# A helical minibinder against a Xanthomonadaceae ADP-ribosyl-(dinitrogen reductase) hydrolase

An arginine projecting from a strand marked the middle of the site studied on ADP-ribosyl-(dinitrogen reductase) hydrolase from Xanthomonadaceae. It was flanked by a helix ending in lysine and histidine, and by a loop that ran through cysteine, proline and threonine toward a pair of aspartates.

Target sequence: MVYIHSTARRNGPGIVSKEFKISAKVLEKLREKHGVSREEVHEAFLNRTGPMFSDDREDHRTDPPTMWFCSVTDRNRILKVLYVEREDFFYIKSAYCPTDGSDDLYVKLCAREGVTISLP

Starting binder sequence: LRELREAIYARLEELDAEYRRVMRLYEANLRRVKAFVRANGGGENLSPEAQEVLERFEATADKFGREISRIDERMSALERLLREVEKALQ

Modelled complex:
């Protein structure tokens, strides 16, 4: 689980602060395993209403840290998105249905930051 | 051209209904996962049997996710075609 407040900025509706990249290997996994398209990842970024958080659990800590959020696509599909921030872009690690309960965690974390969100 | 426009609307309506049907299953599966995790200690110390159940829920979510994405791609393609048809009718 992610336990700390993300320092990532929430831009205004429909604005992404950096471009994102998805490697061919990751994109194939997203499409073949999870059934998530590049367009759906883009939509999840644009539709994000809460902050981004780091995954800083001691047994999952990485450098740079994995960042994550929950959002919805334009057609209201809930997704958890995982990425790493680089100087010039967000590098997508994965996107899938938050079956580990992280959608509920995301709502709680947002509330602690004074942001009320609703997920399907 | 008008007949094509009407055929696209009809197809989009069919796809939208199917999308909503699969989306309900996707969401119902997620609700079942959350109820299961709560009943099993919040997910921190799941038994091997509970982990197997959770893995089946995850596989089900992936299955519905693949179907959702396929339908969404078809709808998006038709929406692009519709825009071209409507532009040609102007």
């Amino acid at each position: 689980m992610v336990y700390i407040h993300s320092t990532a900025r929430r831009n205004g509706p429909g604005i992404v602060s950096k471009e994102f990249k998805i490697s061919a290997k990751v994109l194939e996994k997203l499409r073949e395993k999870h059934g998530v398209s590049r367009e759906e990842v883009h939509e999840a970024f644009l539709n994000r209403t809460g902050p981004m958080f780091s995954d800083d659990r001691e047994d999952h800590r990485t450098d740079p840290p994995t960042m994550w959020f929950c959002s919805v696509t334009d057609r209201n599909r809930i997704l958890k998105v995982l990425y790493v921030e680089r100087e010039d872009f967000f590098y997508i690690k994965s996107a899938y249905c938050p079956t580990d309960g992280s959608d509920d965690l995301y709502v709680k974390l947002c509330a602690r930051e004074g942001v009320t969100i609703s997920l399907p | 051209l008008r007949e094509l426009r009407e055929a696209i609307y009809a197809r989009l309506e069919e796809l939208d209904a199917e999308y909503r049907r699969v989306m309900r299953l996707y969401e119902a599966n997620l609700r079942r996962v959350k109820a299961f995790v709560r009943a099993n200690g919040g997910g921190e110390n799941l038994s091997p049997e509970a982990q197997e159940v959770l893995e089946r829920f995850e596989a089900t979510a992936d299955k519905f996710g693949r179907e959702i994405s396929r339908i969404d791609e078809r709808m998006s393609a038709l929406e692009r075609l519709l825009r071209e048809v409507e532009k040609a009718l102007q």

All structures and outcomes described here were computed, so each verdict reflects a model's assessment of a predicted interface and not a laboratory measurement.

In the starting design, which served as the first baseline, binder helix 1 ran from target R75 and R77 across C97 and T99 to D103 and D104. Helix 2 lay against target K33, H34 and G35 and also reached R75.

## Contacts along the two helices

The first candidate combined G65S and S69A in helix 2, where the glycine backbone had hydrogen-bonded to target R77 and the serine had rested on target G35. It ranked lower, and the model could not place it reliably. Crowding at position 65 was plausible, but the two effects could not be separated.

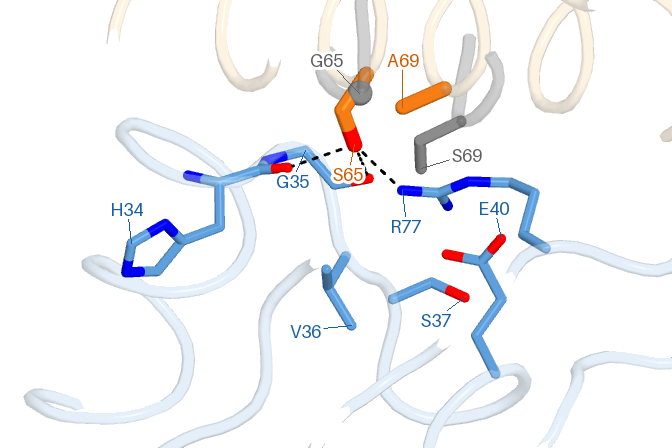
G65S and S69A near target H34, G35 and R77, with old side chains in gray, new ones in orange and target residues in blue. Each close-up shows one of several predicted models, with close polar atoms joined by dashes; the discussion ignores those that don't recur across predictions.

Y26V and L30N altered helix 1. The tyrosine had covered target R77, I78 and C97 and hydrogen-bonded to the I78 backbone, while the leucine had met target C97 and T99. Predicted affinity was far lower. No dependable arrangement emerged, probably because the pair removed much of the nonpolar surface covering this patch.

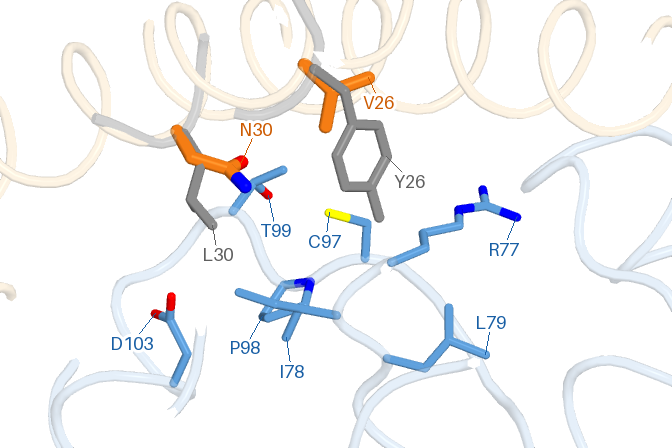
Y26V and L30N beside target R77, I78, C97 and T99.

In helix 2, E58P and A61L replaced a glutamate that grazed target T99 and an alanine seated on target C97. The modelled interface deteriorated sharply, leaving the binder's position uncertain. Proline may have disrupted the helix, and leucine may have overfilled the alanine's space.

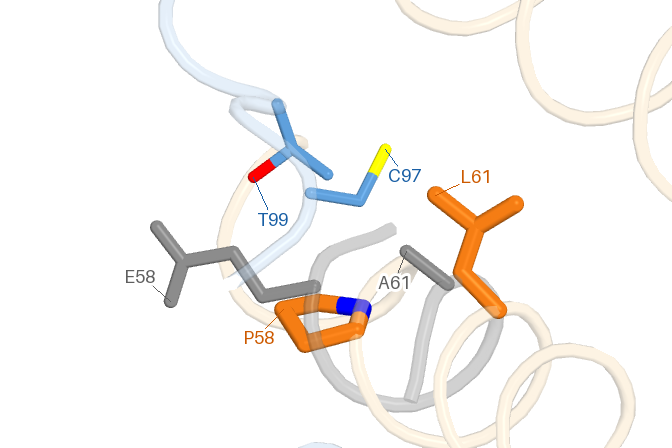
E58P and A61L opposite target C97 and T99.

E79D shortened a helix 2 side chain that formed a salt bridge with target R75. The ranking was essentially unchanged, and the baseline was retained. Aspartate kept the bridge, suggesting that either acid could reach, although the bond from binder G65 to target R77 disappeared.

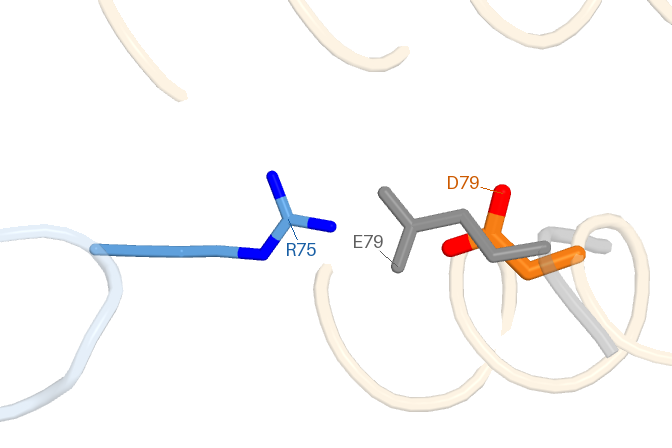
E79D next to target R75.

E27Q removed a charge from a helix 1 residue in marginal contact with target N76 and P120. This candidate was predicted to bind much more tightly and became the baseline. Glutamine made the same faint contacts. Elsewhere, binder L30 gained target P98, while binder G65, R66 and D72 lost their respective bond to R77 and packing against G35 and R75 on the target. These shifts did not readily explain the gain, though shedding negative charge near the target's C terminus may have helped.

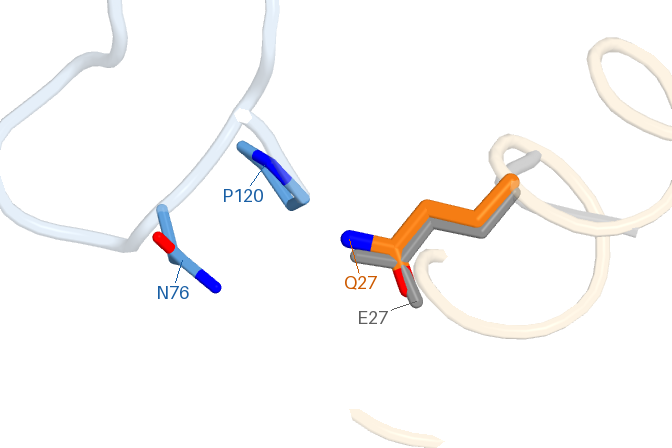
E27Q near target N76 and P120.

## The target's helix end and threonine loop

D62E and R66E faced the end of the target helix. Binder D62 had lain against target K33 and H34, hydrogen-bonding to the histidine, and binder R66 had bonded to the backbone of target K33. The pair ranked far lower and had no well-defined placement. Either lengthening the acid or reversing the arginine's charge could have broken these bonds.

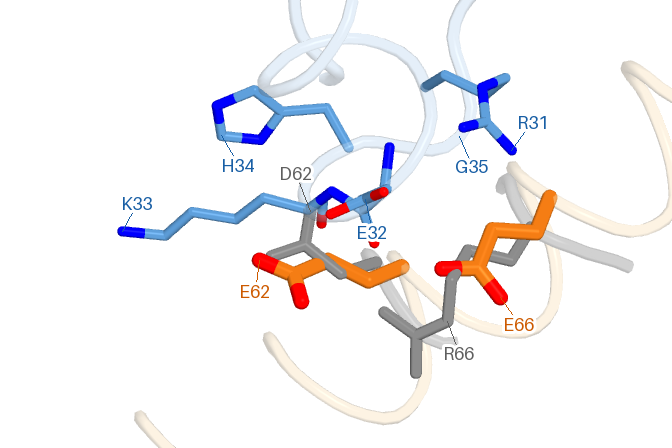
D62E and R66E alongside target E32, K33 and H34.

R66E was then made alone, replacing the same partner of target K33. Predicted affinity fell steeply, and the complex was again uncertain. This substitution was therefore damaging by itself, plausibly because glutamate cannot donate a hydrogen bond to a backbone carbonyl.

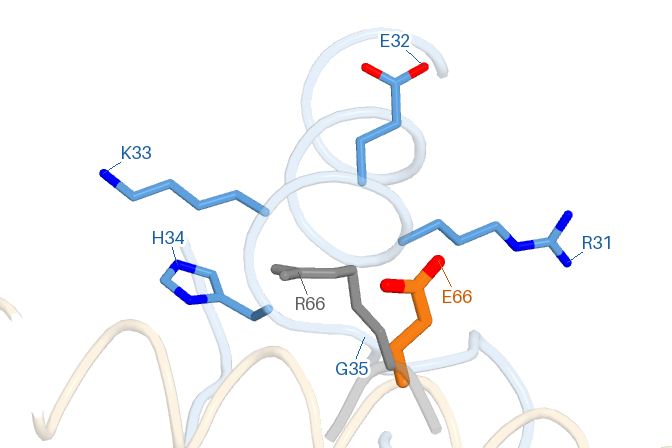
R66E with target R31 through G35.

G43L changed a binder loop residue with no stable target contact, and E58H changed the glutamate skirting target K33 and T99. The modelled interface improved, and both were carried forward. L43 only brushed target D100, whereas H58 hydrogen-bonded to target T99 and lay against T99 and D100. Histidine's uncharged ring may have suited this acidic loop, but neither substitution was tested alone.

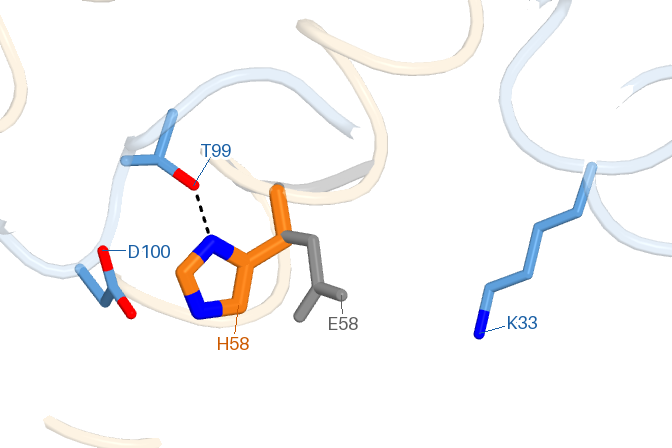
E58H among target K33, T99 and D100.

On helix 1, M23T and K34E replaced a methionine resting on target R77 and a lysine bridging target D103 and D104. By the model, this candidate was far less likely to bind, and it could not be positioned with confidence. Repulsion between E34 and the aspartates was a likely cause, perhaps compounded by threonine's shorter reach.

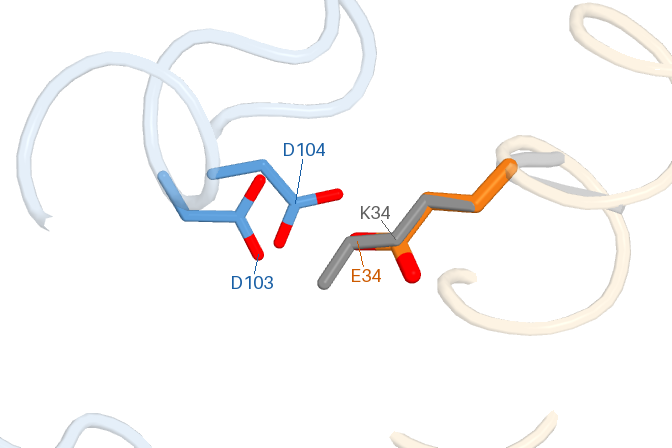
K34E near target D103 and D104, with the variant superimposed on the earlier design's pose.

H58D and D62E altered the binder's hydrogen-bond partners for target T99 and H34, respectively. The candidate ranked far below the baseline, with no reliable binding geometry. D58 may have been repelled by target D100, while the contribution of D62E remained unresolved.

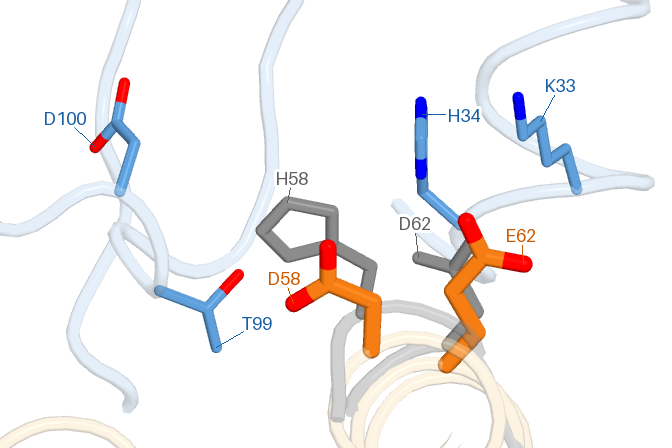
H58D and D62E by target K33, H34, T99 and D100, overlaid on the earlier design's pose.

L30V trimmed the leucine that spanned target I78, C97, P98 and T99. Binding was predicted to be much weaker. Valine scarcely reached the loop, binder Y26 lost its packing on target R77 and its bond to I78, and binder A61 parted from target C97. Leucine's length apparently helped to seat its neighbours as well.

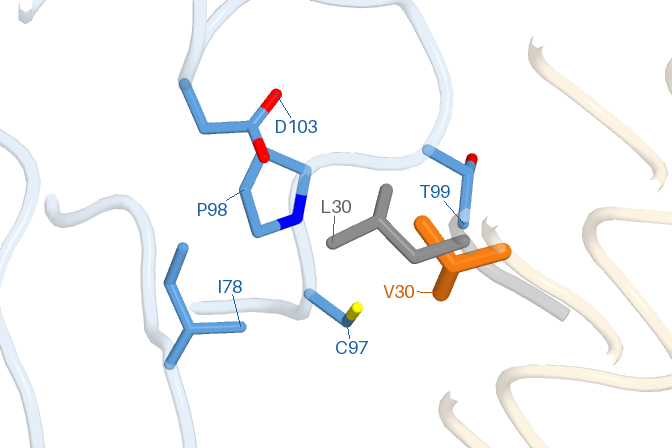
L30V facing target I78, C97, P98 and T99.

F57H and M75Y lay far apart on helix 2, where phenylalanine had skimmed target T99 and methionine had leaned on target R75. Predicted affinity stayed about level, and neither was adopted. H57 remained peripheral and Y75 made no lasting contact, while binder D16 gained a salt bridge with target R75 that may have offset the lost packing.

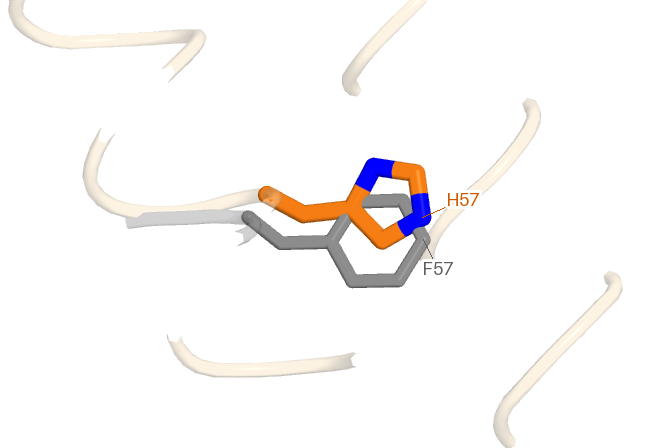
F57H, with no target residue close enough to be drawn.

A61V and M75Q changed the residues touching target C97 and R75, respectively. The modelled interface deteriorated severely, and no trustworthy placement remained. Because the preceding candidate had tolerated losing the methionine, crowding by valine seemed the likelier cause, in keeping with the earlier pair containing A61L.

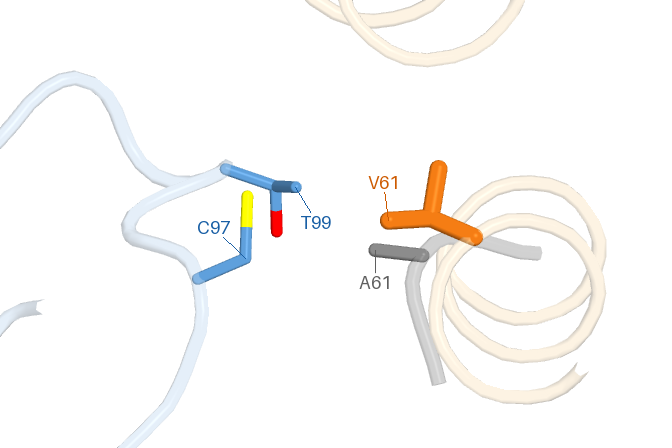
A61V close to target C97 and T99.

## The central strand and its flanks

Y26W enlarged the binder ring that lay on target R77 and C97 and bonded to the I78 backbone. It ranked far lower. Tryptophan touched all three residues but made no such bond, and binder L30 lost target I78, although binder L43 settled against target D100. Aromatic bulk seemingly could not replace the tyrosine's hydroxyl and fit.

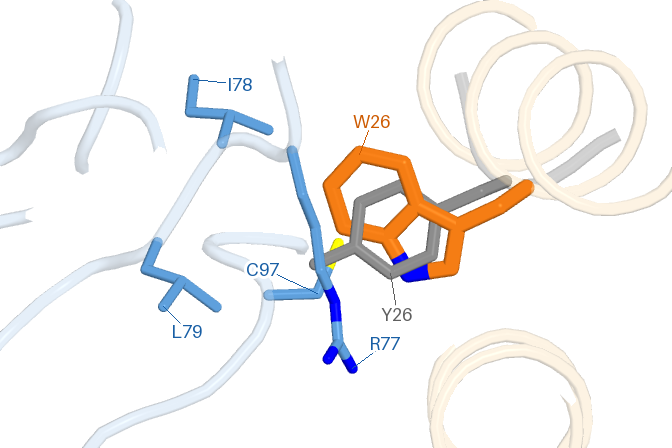
Y26W against target R77, I78 and C97.

V33A and S69A reduced two binder side chains, which had contacted target T99 and G35, respectively. Predicted affinity was higher, and the pair entered the baseline. Both alanines kept those contacts, and binder K34 gained packing against target G101 and D103. Closer approach or alanine's preference for helices could have contributed, though neither substitution could be credited alone.

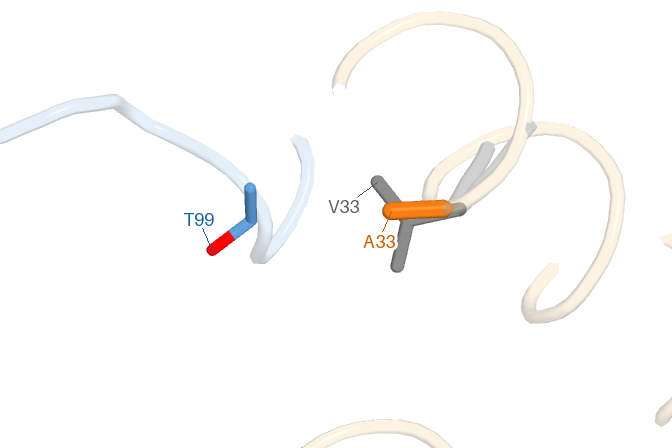
V33A beside target T99.

G65S next appeared by itself, at a glycine now only lightly touching target H34, G35 and R77. The candidate was predicted to bind far more weakly. Serine hydrogen-bonded to target R77 and the H34 backbone and pressed on G35, but binder Y26 lost its own bond to R77, and binder M23 and L30 lost target N76 and I78. The added side chain may have wedged helix 1 away from the strand.

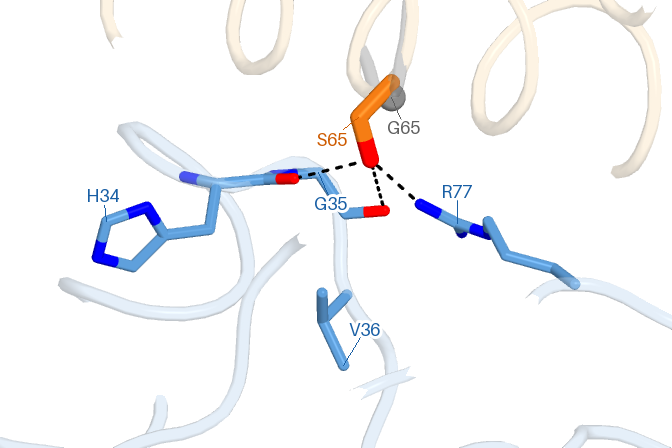
G65S amid target H34, G35 and R77.

Y26E and D62T replaced the tyrosine bonded to target R77 and I78 and the aspartate bonded to target H34. A large drop in rank followed. E26 formed a salt bridge with target R77, T62 bonded to the target K33 backbone, and binder R66 engaged target E32. These gains presumably could not repay the lost bonds to I78 and H34 and the reduced packing of binder M23, L30 and H58.

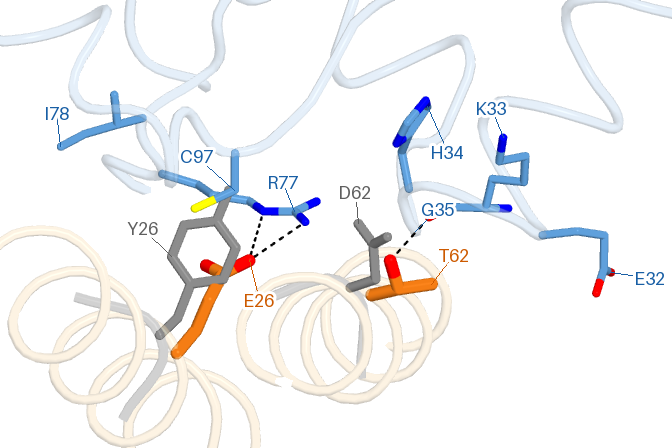
Y26E and D62T with target K33, H34, R77, I78 and C97.

A33Y and R66Q exchanged the alanine on target T99 and the arginine bonded to target K33. The model judged binding much less likely and found no convincing arrangement. Tyrosine may have been too large for the loop, or glutamine a poor stand-in for arginine.

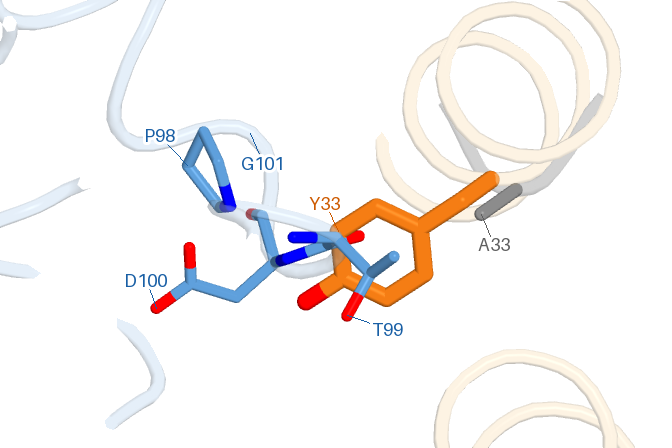
A33Y near target P98 through G101, with the variant placed on the earlier design's pose.

Y26E was also paired with R66D, putting acids in place of the binder's partners for the target I78 and K33 backbones. Predicted affinity was much lower. E26 bridged to target R77 and touched C97, D66 bridged to target R31, and binder Q27 bonded to the target N76 backbone. However, both original backbone bonds were gone and binder R70 sat near the like-charged target R31, which together may have outweighed the new contacts.

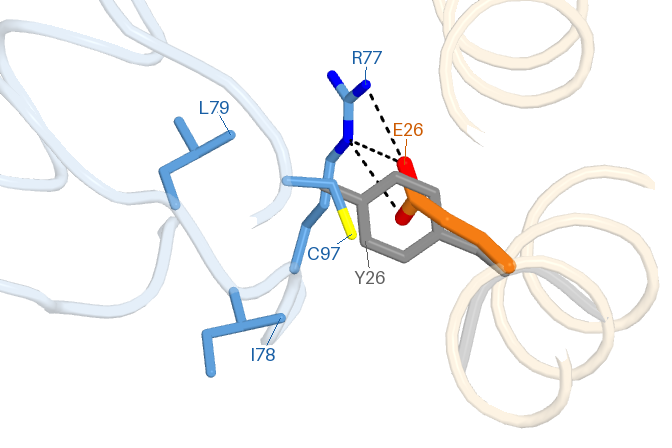
Y26E opposite target R77, I78 and C97.

## The interface as a whole

The best design carried E27Q, V33A, G43L, E58H and S69A. It ranked far higher than the start, and its interface was predicted with confidence.

Final binder sequence: LRELREAIYARLEELDAEYRRVMRLYQANLRRAKAFVRANGGLENLSPEAQEVLERFHATADKFGREIARIDERMSALERLLREVEKALQ

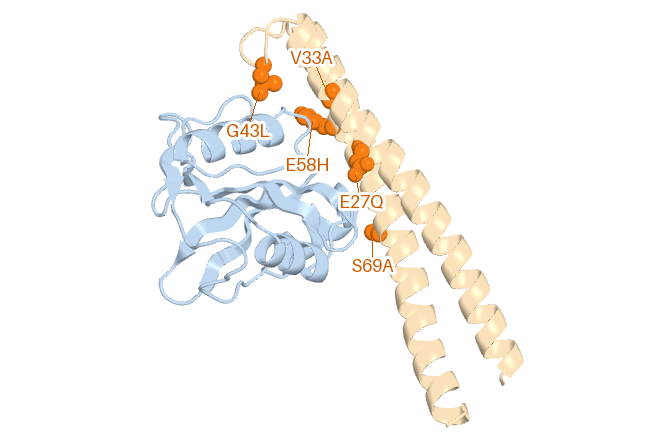
The final complex, with the target in pale blue, the binder in pale orange and side chains that differ from the start as orange spheres.

On helix 1, the predictions favored tyrosine at 26, covering target R77 and bonding to the I78 backbone, and leucine at 30, reaching across target C97 to T99. Glutamine was strongly preferred to glutamate at 27. On helix 2, they favored glycine at 65 and arginine at 66, the latter bonded to the backbone of target K33.

Evidence from paired substitutions was less direct. It supported binder K34 opposite target D103 and D104, binder H58 at target T99, binder D62 at target H34, and alanines at binder positions 33, 61 and 69. Positions 57, 75 and 79 each tolerated a replacement.

The predictions disfavored added bulk where the helices approached the target closely, a shorter side chain at 30 and an acid at 66, as well as pairs that placed acids at 26 or 34. New salt bridges and hydrogen bonds did not rescue candidates that disturbed the central packing or gave up the bonds to the target's backbone.